A binder for this site on phosphoribosylglycinamide formyltransferase 1 from Photorhabdus faces a mixed chemical problem. The surface combines lysine- and arginine-rich helices, loops with exposed backbone, and scattered nonpolar side chains. Polar groups that become buried need new partners to replace water, while nonpolar groups need a close fit.

Target sequence: MNSRIALLSSTGGSVVKTLLRNNPDINLDLIITDRKCPAENLSDEFSIPHVRIDEKSNIKFSDKLLEILISNDIDYVVVFFSRLLQGNILNNYNNKLINFHPALLPDFPGMNGFEKAIRNQKKFIGSTVHFIDEGMDTGKKIIELRYYLKNECKDKLRHIVFSQQVASLNEVLKNLKNNITLNILRPENENENENENENTNLDLLSKESLLIYKKLIQSS

Starting minibinder, 67 residues: QTDEELFFDYQTDQLLPYLRQLRAAAGGDADDAADEDDLVAFFRSVDDATLERQFSGRFLARFRARL

Structure prediction before any mutation:
């Protein structure tokens, strides 16, 4: 039986929308939002059921979310969300809540690491995929992609991070839909990659995910 | 959807969680603020030099009338 996967979002869903438009073989089983936001429009565009949970308390939101996930037989949640999840959901969905963050962890947990990395003169930017735990952006990493800075303008850097996130989402959804254990795609050591001017972990992505990344990078 | 709309969409999606986490650290609970209202409030709280260092004129142009 194929895994049932929900999207949890409070924003525009641009990464998800771009993936679903570029890979018709992948779909989601439920869209969950906490507010009126453009991610809700994915429901009509891709014929995916949608539920909005209108709870301002994070603990009440998390309890209602858990109820909805169980009642809809959801196995995994891909998360593009801005609120802290708390309570029983963390235990019931341990290693099943998968967050997408536009920064490398652990250097800049809970913050916009893209902007902080530039301000702190880091040699690279990137994006991470990790399981949600009790902390803000402190959970176990699944994918870590790096892009070594070459004096690019900010619009280009944000586009690169976006492209990384679309490719990472494809990698995650492909593995989850096939009941394949998620691979850990990150640098093996803490030293800089010997090819420091390229994304060091892109060749560890599946061929399909890498092609999606390359297609997005080639478009302006 | 146009390439211009996507350009605004993914930059907005990268920024909004950061802004909301900052606000939640002060209060803890979510609100119902619209995405553009959140962005405008943040942009008004930051001096012009910082805005121009962080964001391109192309991205900011969408919001100039409200700033």
């Amino acid at each position: 039986m194929n895994s049932r996967i929900a999207l949890l979002s409070s924003t525009g869903g641009s990464v998800v929308k771009t993936l679903l438009r570029n890979n018709p073989d992948i779909n989601l089983d439920l869209i969950i939002t906490d507010r009126k936001c453009p991610a809700e429009n994915l429901s009509d565009e891709f014929s995916i059921p949608h539920v909005r949970i209108d709870e301002k308390s994070n603990i009440k939101f998390s309890d209602k979310l858990l109820e909805i996930l169980i009642s809809n037989d959801i196995d995994y949640v891909v998360v593009f969300f801005s609120r802290l999840l708390q309570g029983n959901i963390l235990n019931n969905y341990n290693n099943k809540l998968i967050n997408f963050h536009p920064a490398l962890l652990p250097d800049f947990p809970g913050m916009n690491g893209f902007e902080k990395a530039i301000r702190n003169q880091k040699k690279f930017i990137g994006s991470t995929v990790h399981f949600i735990d009790e902390g803000m952006d402190t959970g176990k990493k699944i994918i870590e992609l790096r892009y070594y800075l070459k004096n690019e303008c900010k619009d280009k850097l944000r586009h690169i991070v976006f492209s990384q996130q679309v490719a990472s989402l494809n990698e995650v959804l492909k593995n989850l839909k096939n009941n394949i254990t998620l691979n850990i795609l990150r640098p093996e050591n803490e030293n800089e990659n010997e090819n420091e001017n390229e994304n060091t972990n892109l060749d560890l992505l599946s061929k399909e995910s890498l092609l999606i990344y390359k297609k997005l990078i080639q478009s302006s | 959807q146009t390439d211009e709309e996507l350009f605004f969409d993914y930059q907005t999606d990268q920024l909004l969680p950061y802004l909301r986490q900052l606000r939640a650290a002060a209060g803890g609970d979510a609100d119902d603020a619209a995405d553009e209202d959140d962005l405008v409030a943040f942009f008004r709280s930051v001096d012009d030099a910082t805005l121009e260092r962080q964001f391109s004129g192309r991205f900011l142009a969408r919001f100039r009338a409200r700033l």

All structures here are predictions, and each outcome reflects a calculation on the modelled interface rather than a measurement. Every trial makes substitutions in the parent sequence, the best binder design up to that point.

## Trial 1: positions 20 and 21

R20I+Q21F ranks far lower than the parent sequence. In the binder's first helix, R20 hydrogen-bonds to the backbone of target S10 and rests against target R35 and S82, while Q21 only grazes the surface. The variant cannot be placed reliably. Exchanging flexible polar side chains for stiffer hydrophobic ones may suit this loop region poorly, but their effects cannot be separated.

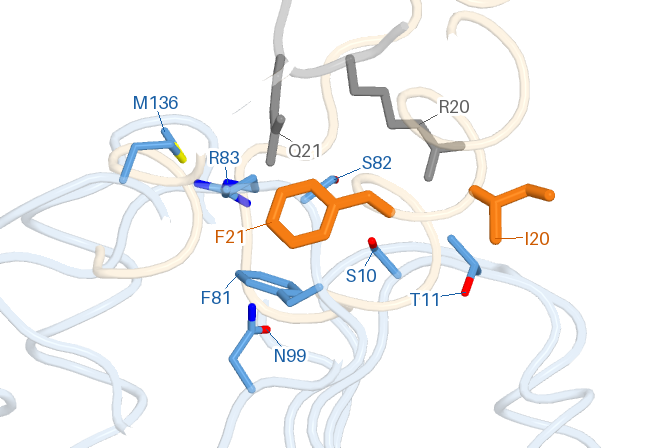
R20I+Q21F overlaid on the parent's pose near target S10, S82 and M136, with old side chains gray, new ones orange and target residues blue. In every panel, a dashed line is a polar contact in that particular model; the discussion ignores those that don't recur across predictions.

## Trial 2: positions 6, 17 and 32

L6Q+P17N+D32H is strongly disfavored by the calculation. In the parent, binder L6 lies against target F162, binder P17 against target T11 and S82, and binder D32 forms a salt bridge from a loop to target K56. The model finds no dependable pose for the variant. Losing either the nonpolar packing or the charge pair could contribute.

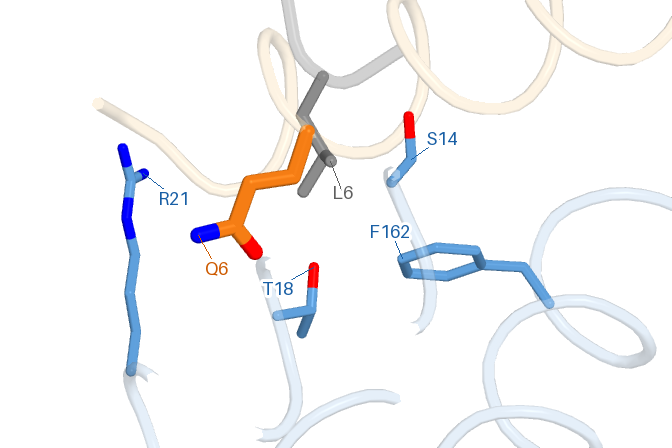
L6Q beside target T18, R21 and F162.

## Trial 3: positions 17, 20 and 36

P17N+R20M+E36D scores above the parent sequence and takes its place. Binder M20 gives up arginine's hydrogen bond but still packs on target S10 and R35, without bringing a positive charge near R35. That may help. Binder N17 and, in the second helix, D36 make only slight contact.

The pose also shifts: binder L6 moves from target F162 to K17 and T18, and binder Y10 loses its hydrogen bond to target H159. With so much moving, no single substitution earns the credit.

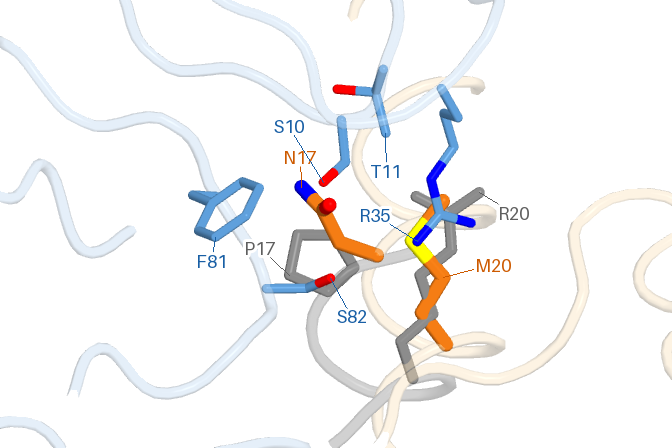
R20M and P17N among target S10, T11, R35 and S82.

## Trial 4: positions 11, 13 and 21

Q11W+D13L+Q21Y is a much poorer predicted binder. The parent's D13 accepts hydrogen bonds from the backbone of target G12, G13 and S14, a natural setting for a carboxylate, and leucine cannot do this. Binder Q11 and Q21 also hydrogen-bond in the parent, to target D155 and the M111 backbone respectively. With these polar residues replaced together, the predicted pose becomes uncertain.

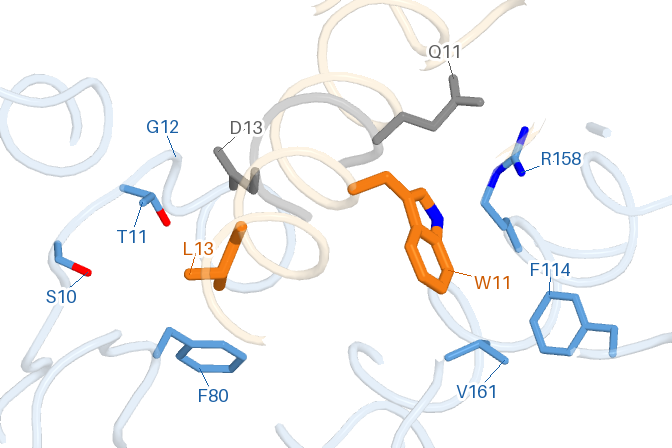
D13L and Q11W near target T11, G12, F114 and R158.

## Trial 5: positions 25, 52 and 58

A25P+E52A+R58K ranks about level with the parent sequence, which is kept. Binder position 25 has no lasting target contact with either residue, and K58 loses arginine's faint touch on target D155. Binder A52, in the third helix, hydrogen-bonds to target K154 through its backbone, which requires no particular side chain. These side chains appear peripheral.

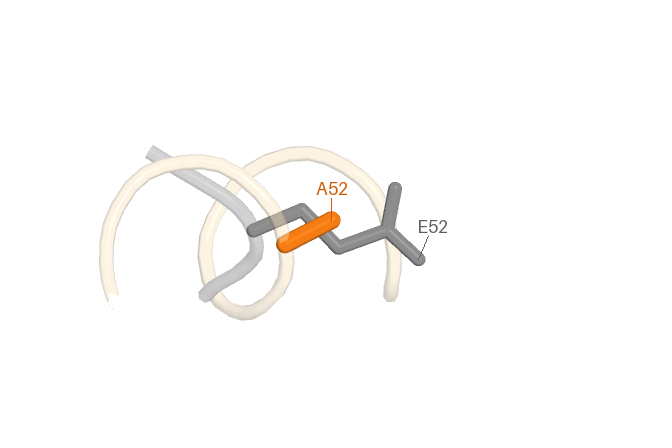
E52A, with no target residue close enough to draw.

## Trial 6: positions 17, 20 and 30

N17D+M20R+A30D scores about the same as the parent sequence and is not carried forward. Binder R20 recovers its hydrogen bond to target S10, along with its like-charge approach to target R35. Binder D17 remains marginal, and D30 loses alanine's backbone hydrogen bond to target N58. Gains and losses may cancel, but the result cautions against attributing trial 3 to methionine alone.

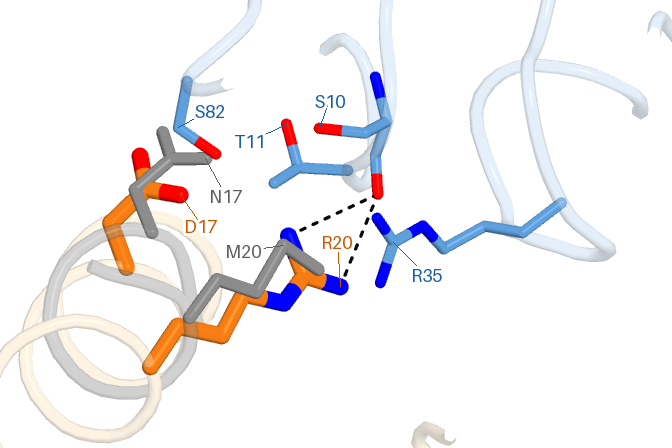
M20R and N17D beside target S10, T11, R35 and S82.

## Trial 7: positions 10, 32 and 54

Y10E+D32Y+Q54K falls far below the parent sequence in score. Binder Y10 normally packs against target V15, R158 and F162 and hydrogen-bonds to target Q165. Binder Q54 hydrogen-bonds to target N112 and R158, whereas binder D32 has little contact. No trustworthy pose emerges. Plausibly, glutamate cannot fill the ring's partly nonpolar seat, and lysine adds an unwelcome charge near target R158.

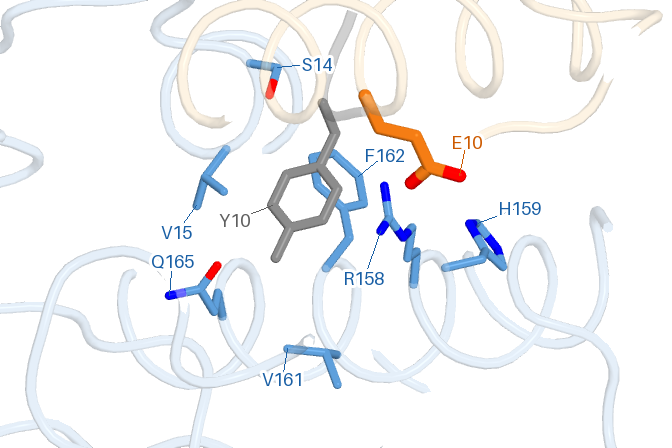
Y10E among target V15, R158, F162 and Q165.

## Trial 8: positions 3 and 32

D3P+D32H is favored by the calculation and becomes the parent sequence. Binder H32 packs against target K56 and S57, which aspartate only brushed. Binder P3 keeps the contact with target S219, and proline often fits well at the start of a helix. Elsewhere, binder N17 gains a hydrogen bond to target S82.

Either substitution could be responsible. Since P17N and D32H now both belong to an improved design, L6Q becomes the main suspect in trial 2, although the background differs.

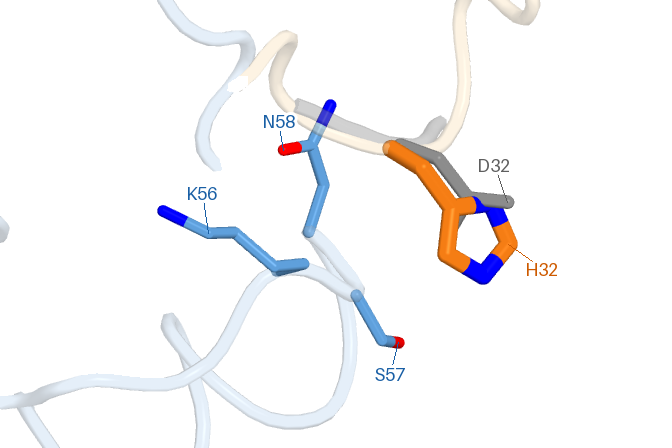
D32H beside target K56, S57 and N58.

## Trial 9: positions 11, 13 and 32

With Q11Y+D13K+H32F, the design ranks far lower. The substitutions remove binder Q11, the partner of target D155, and binder H32, which lies on target K56 and S57. They also reverse the charge facing the backbone of target G12 to S14. Lysine cannot accept hydrogen bonds as aspartate does, which may help explain why no convincing pose is found.

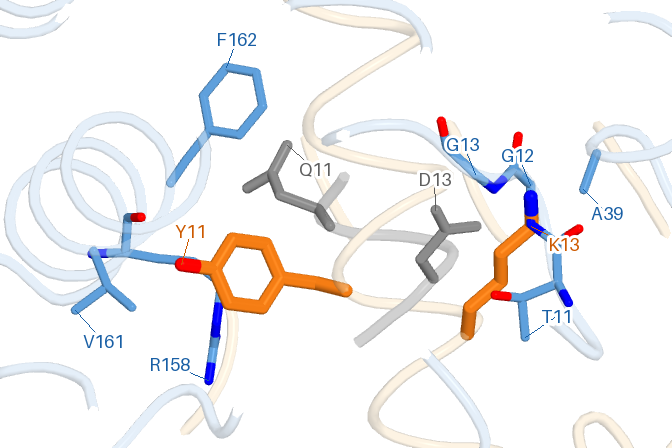
D13K and Q11Y overlaid on the parent's pose near target G12, G13 and R158.

## Trial 10: positions 11 and 20

The calculation strongly disfavors Q11Y+M20E. Binder D13 is intact this time, yet the variant still has no reliable placement. Tyrosine may be too bulky to reproduce the hydrogen bond from binder Q11 to target D155. Alternatively, glutamate may be costly to bury where binder M20 now packs on target S82.

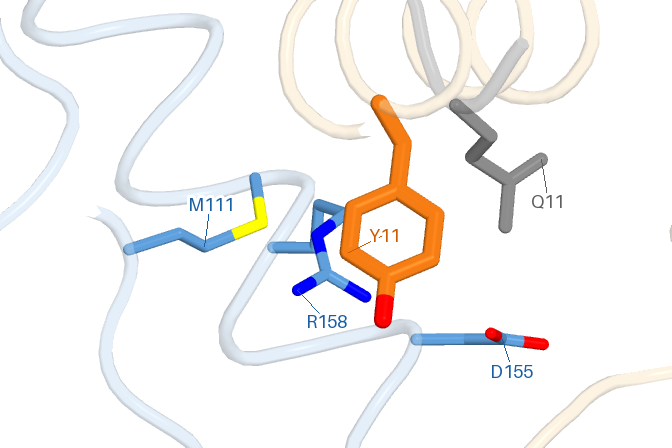
Q11Y overlaid on the parent's pose near target M111, D155 and R158.

## Trial 11: positions 13, 32 and 33

D13L+H32T+A33G scores far below the parent sequence. Here binder Q11 is intact, but the carboxylate at position 13 is gone and the pose is again unresolved. The binder's loop changes too: H32 packed on target K56 and S57, and A33 on target K56 and R83, with a backbone hydrogen bond to K56. Smaller residues, especially flexible glycine, could loosen that attachment.

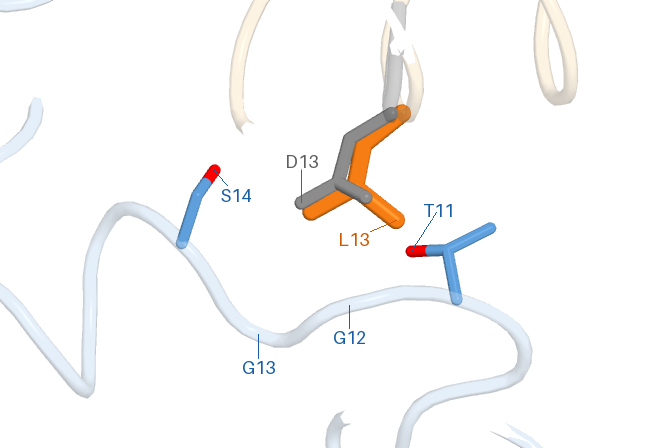
D13L overlaid on the parent's pose beside target T11, G12, G13 and S14.

## Trial 12: positions 1, 16 and 17

Q1T+L16I+N17L leaves the ranking essentially unchanged, so the parent sequence stays. Binder T1 keeps a hydrogen bond to target R21 but not to target K17, and binder I16 packs on target T11 as leucine did. Binder L17 trades a hydrogen bond to target S82 for packing on T11, F81 and S82. This position seems to accept either polar or nonpolar contact.

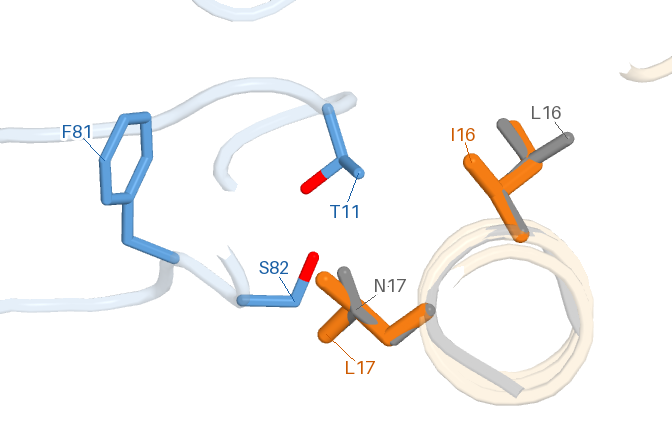
N17L and L16I beside target T11, F81 and S82.

## Trial 13: positions 11 and 52

Q11F+E52D is a poorer predicted binder than the parent sequence. Binder F11 packs against target D155 and R158 but cannot hydrogen-bond to D155, and binder D52 loses the backbone hydrogen bond to target K154. Position 52 tolerated alanine in trial 5, while every aromatic tried at position 11 accompanies a decline. This suggests, without isolating the effect, that glutamine's compact amide suits the spot better than a ring.

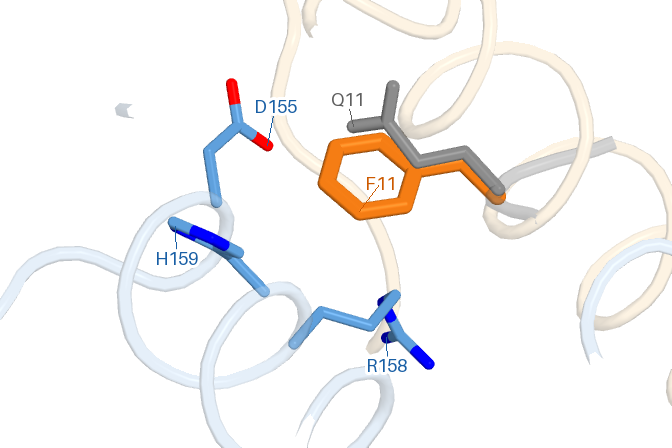
Q11F beside target D155, R158 and H159.

## Trial 14: positions 10 and 18

Y10L+Y18F ranks well below the parent sequence, a large drop. Binder F18 packs on target M111 just as tyrosine did. Binder L10 touches target H159 and F162 but loses the packing on V15 and R158 and the hydrogen bond to Q165, and neighboring contacts rearrange. Position 10 is therefore the likelier cause. Taken with trial 7, it seems to need tyrosine's reach and polar tip.

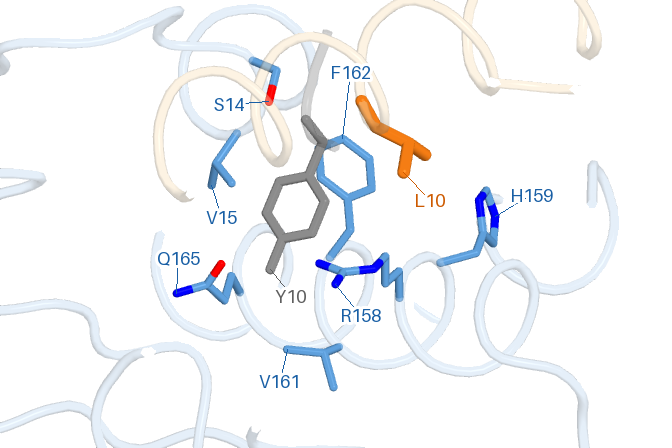
Y10L among target V15, R158, H159, F162 and Q165.

## Trial 15: positions 3 and 9

P3K+D9H is heavily disfavored by the calculation. Binder K3 exchanges packing on target S219 for a hydrogen bond to the backbone of target K215. Binder H9 only skims target K17, with which aspartate formed a salt bridge, and binder Q11 loses its bond to target D155. The broken charge pair and the added positive charge on a basic surface are both plausible causes.

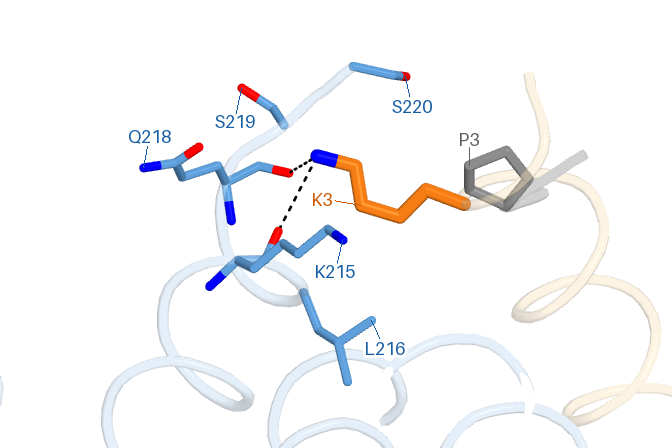
P3K near target K215, Q218 and S219.

## Trial 16: positions 7, 13 and 35

F7Y+D13N+D35L scores far lower than the parent sequence. Binder F7 sits against target R158, H159 and F162, where an added hydroxyl might not fit, while binder D35 is hardly in contact. N13 keeps aspartate's shape but not its charge, and once more no credible pose results. That is consistent with the target's glycine-containing loop preferring an anion, though the other substitutions may contribute.

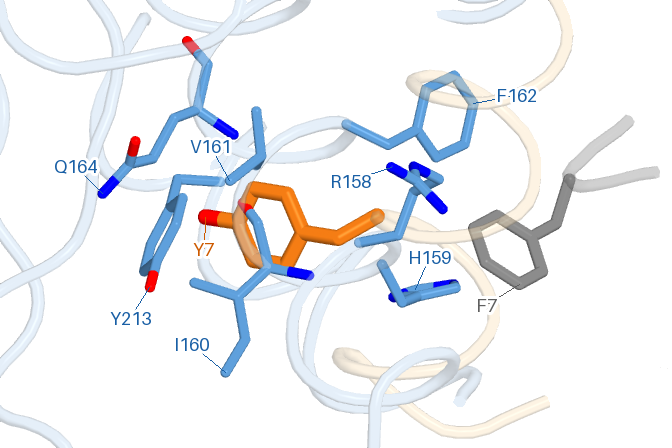
F7Y overlaid on the parent's pose near target R158, H159 and F162.

## What the predictions favor

The best design comes from trial 8 and carries D3P+P17N+R20M+D32H+E36D. It ranks far above the starting design, and its interface is predicted with confidence.

Final sequence: QTPEELFFDYQTDQLLNYLMQLRAAAGGDADHAADDDDLVAFFRSVDDATLERQFSGRFLARFRARL

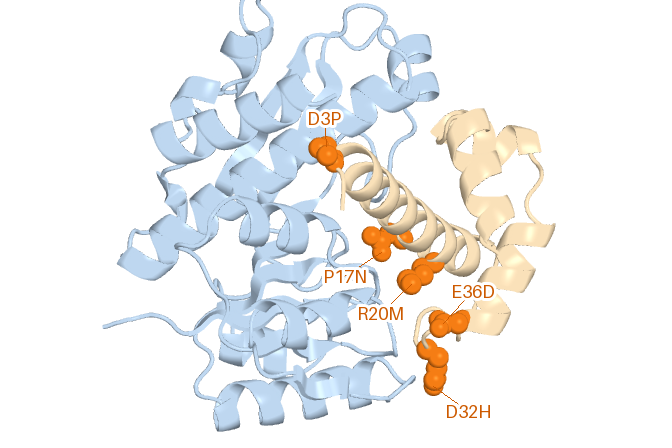
The final complex, with the target pale blue, the binder pale orange and side chains that differ from the start as orange spheres.

Because substitutions always came in groups, preferences at individual positions are inferences. The predictions favor a first helix with an aspartate at binder position 13, facing the backbone of target G12 to S14, and another at position 9, paired with target K17. They favor binder Q11 opposite target D155, binder F7 and Y10 against the target's R158 and F162 patch, and a nonpolar residue such as leucine at binder position 6.

Further along, they favor a binder loop in which H32 and A33 lie against target K56. Binder position 20 accepts a long, flexible methionine or arginine, and position 3 accommodates proline. Binder positions 17, 25 and 58 appear more forgiving.

The changes to avoid, by these calculations, are removing the carboxylate at binder position 9 or 13, placing an aromatic ring at position 11, and replacing Y10 with a smaller or acidic side chain.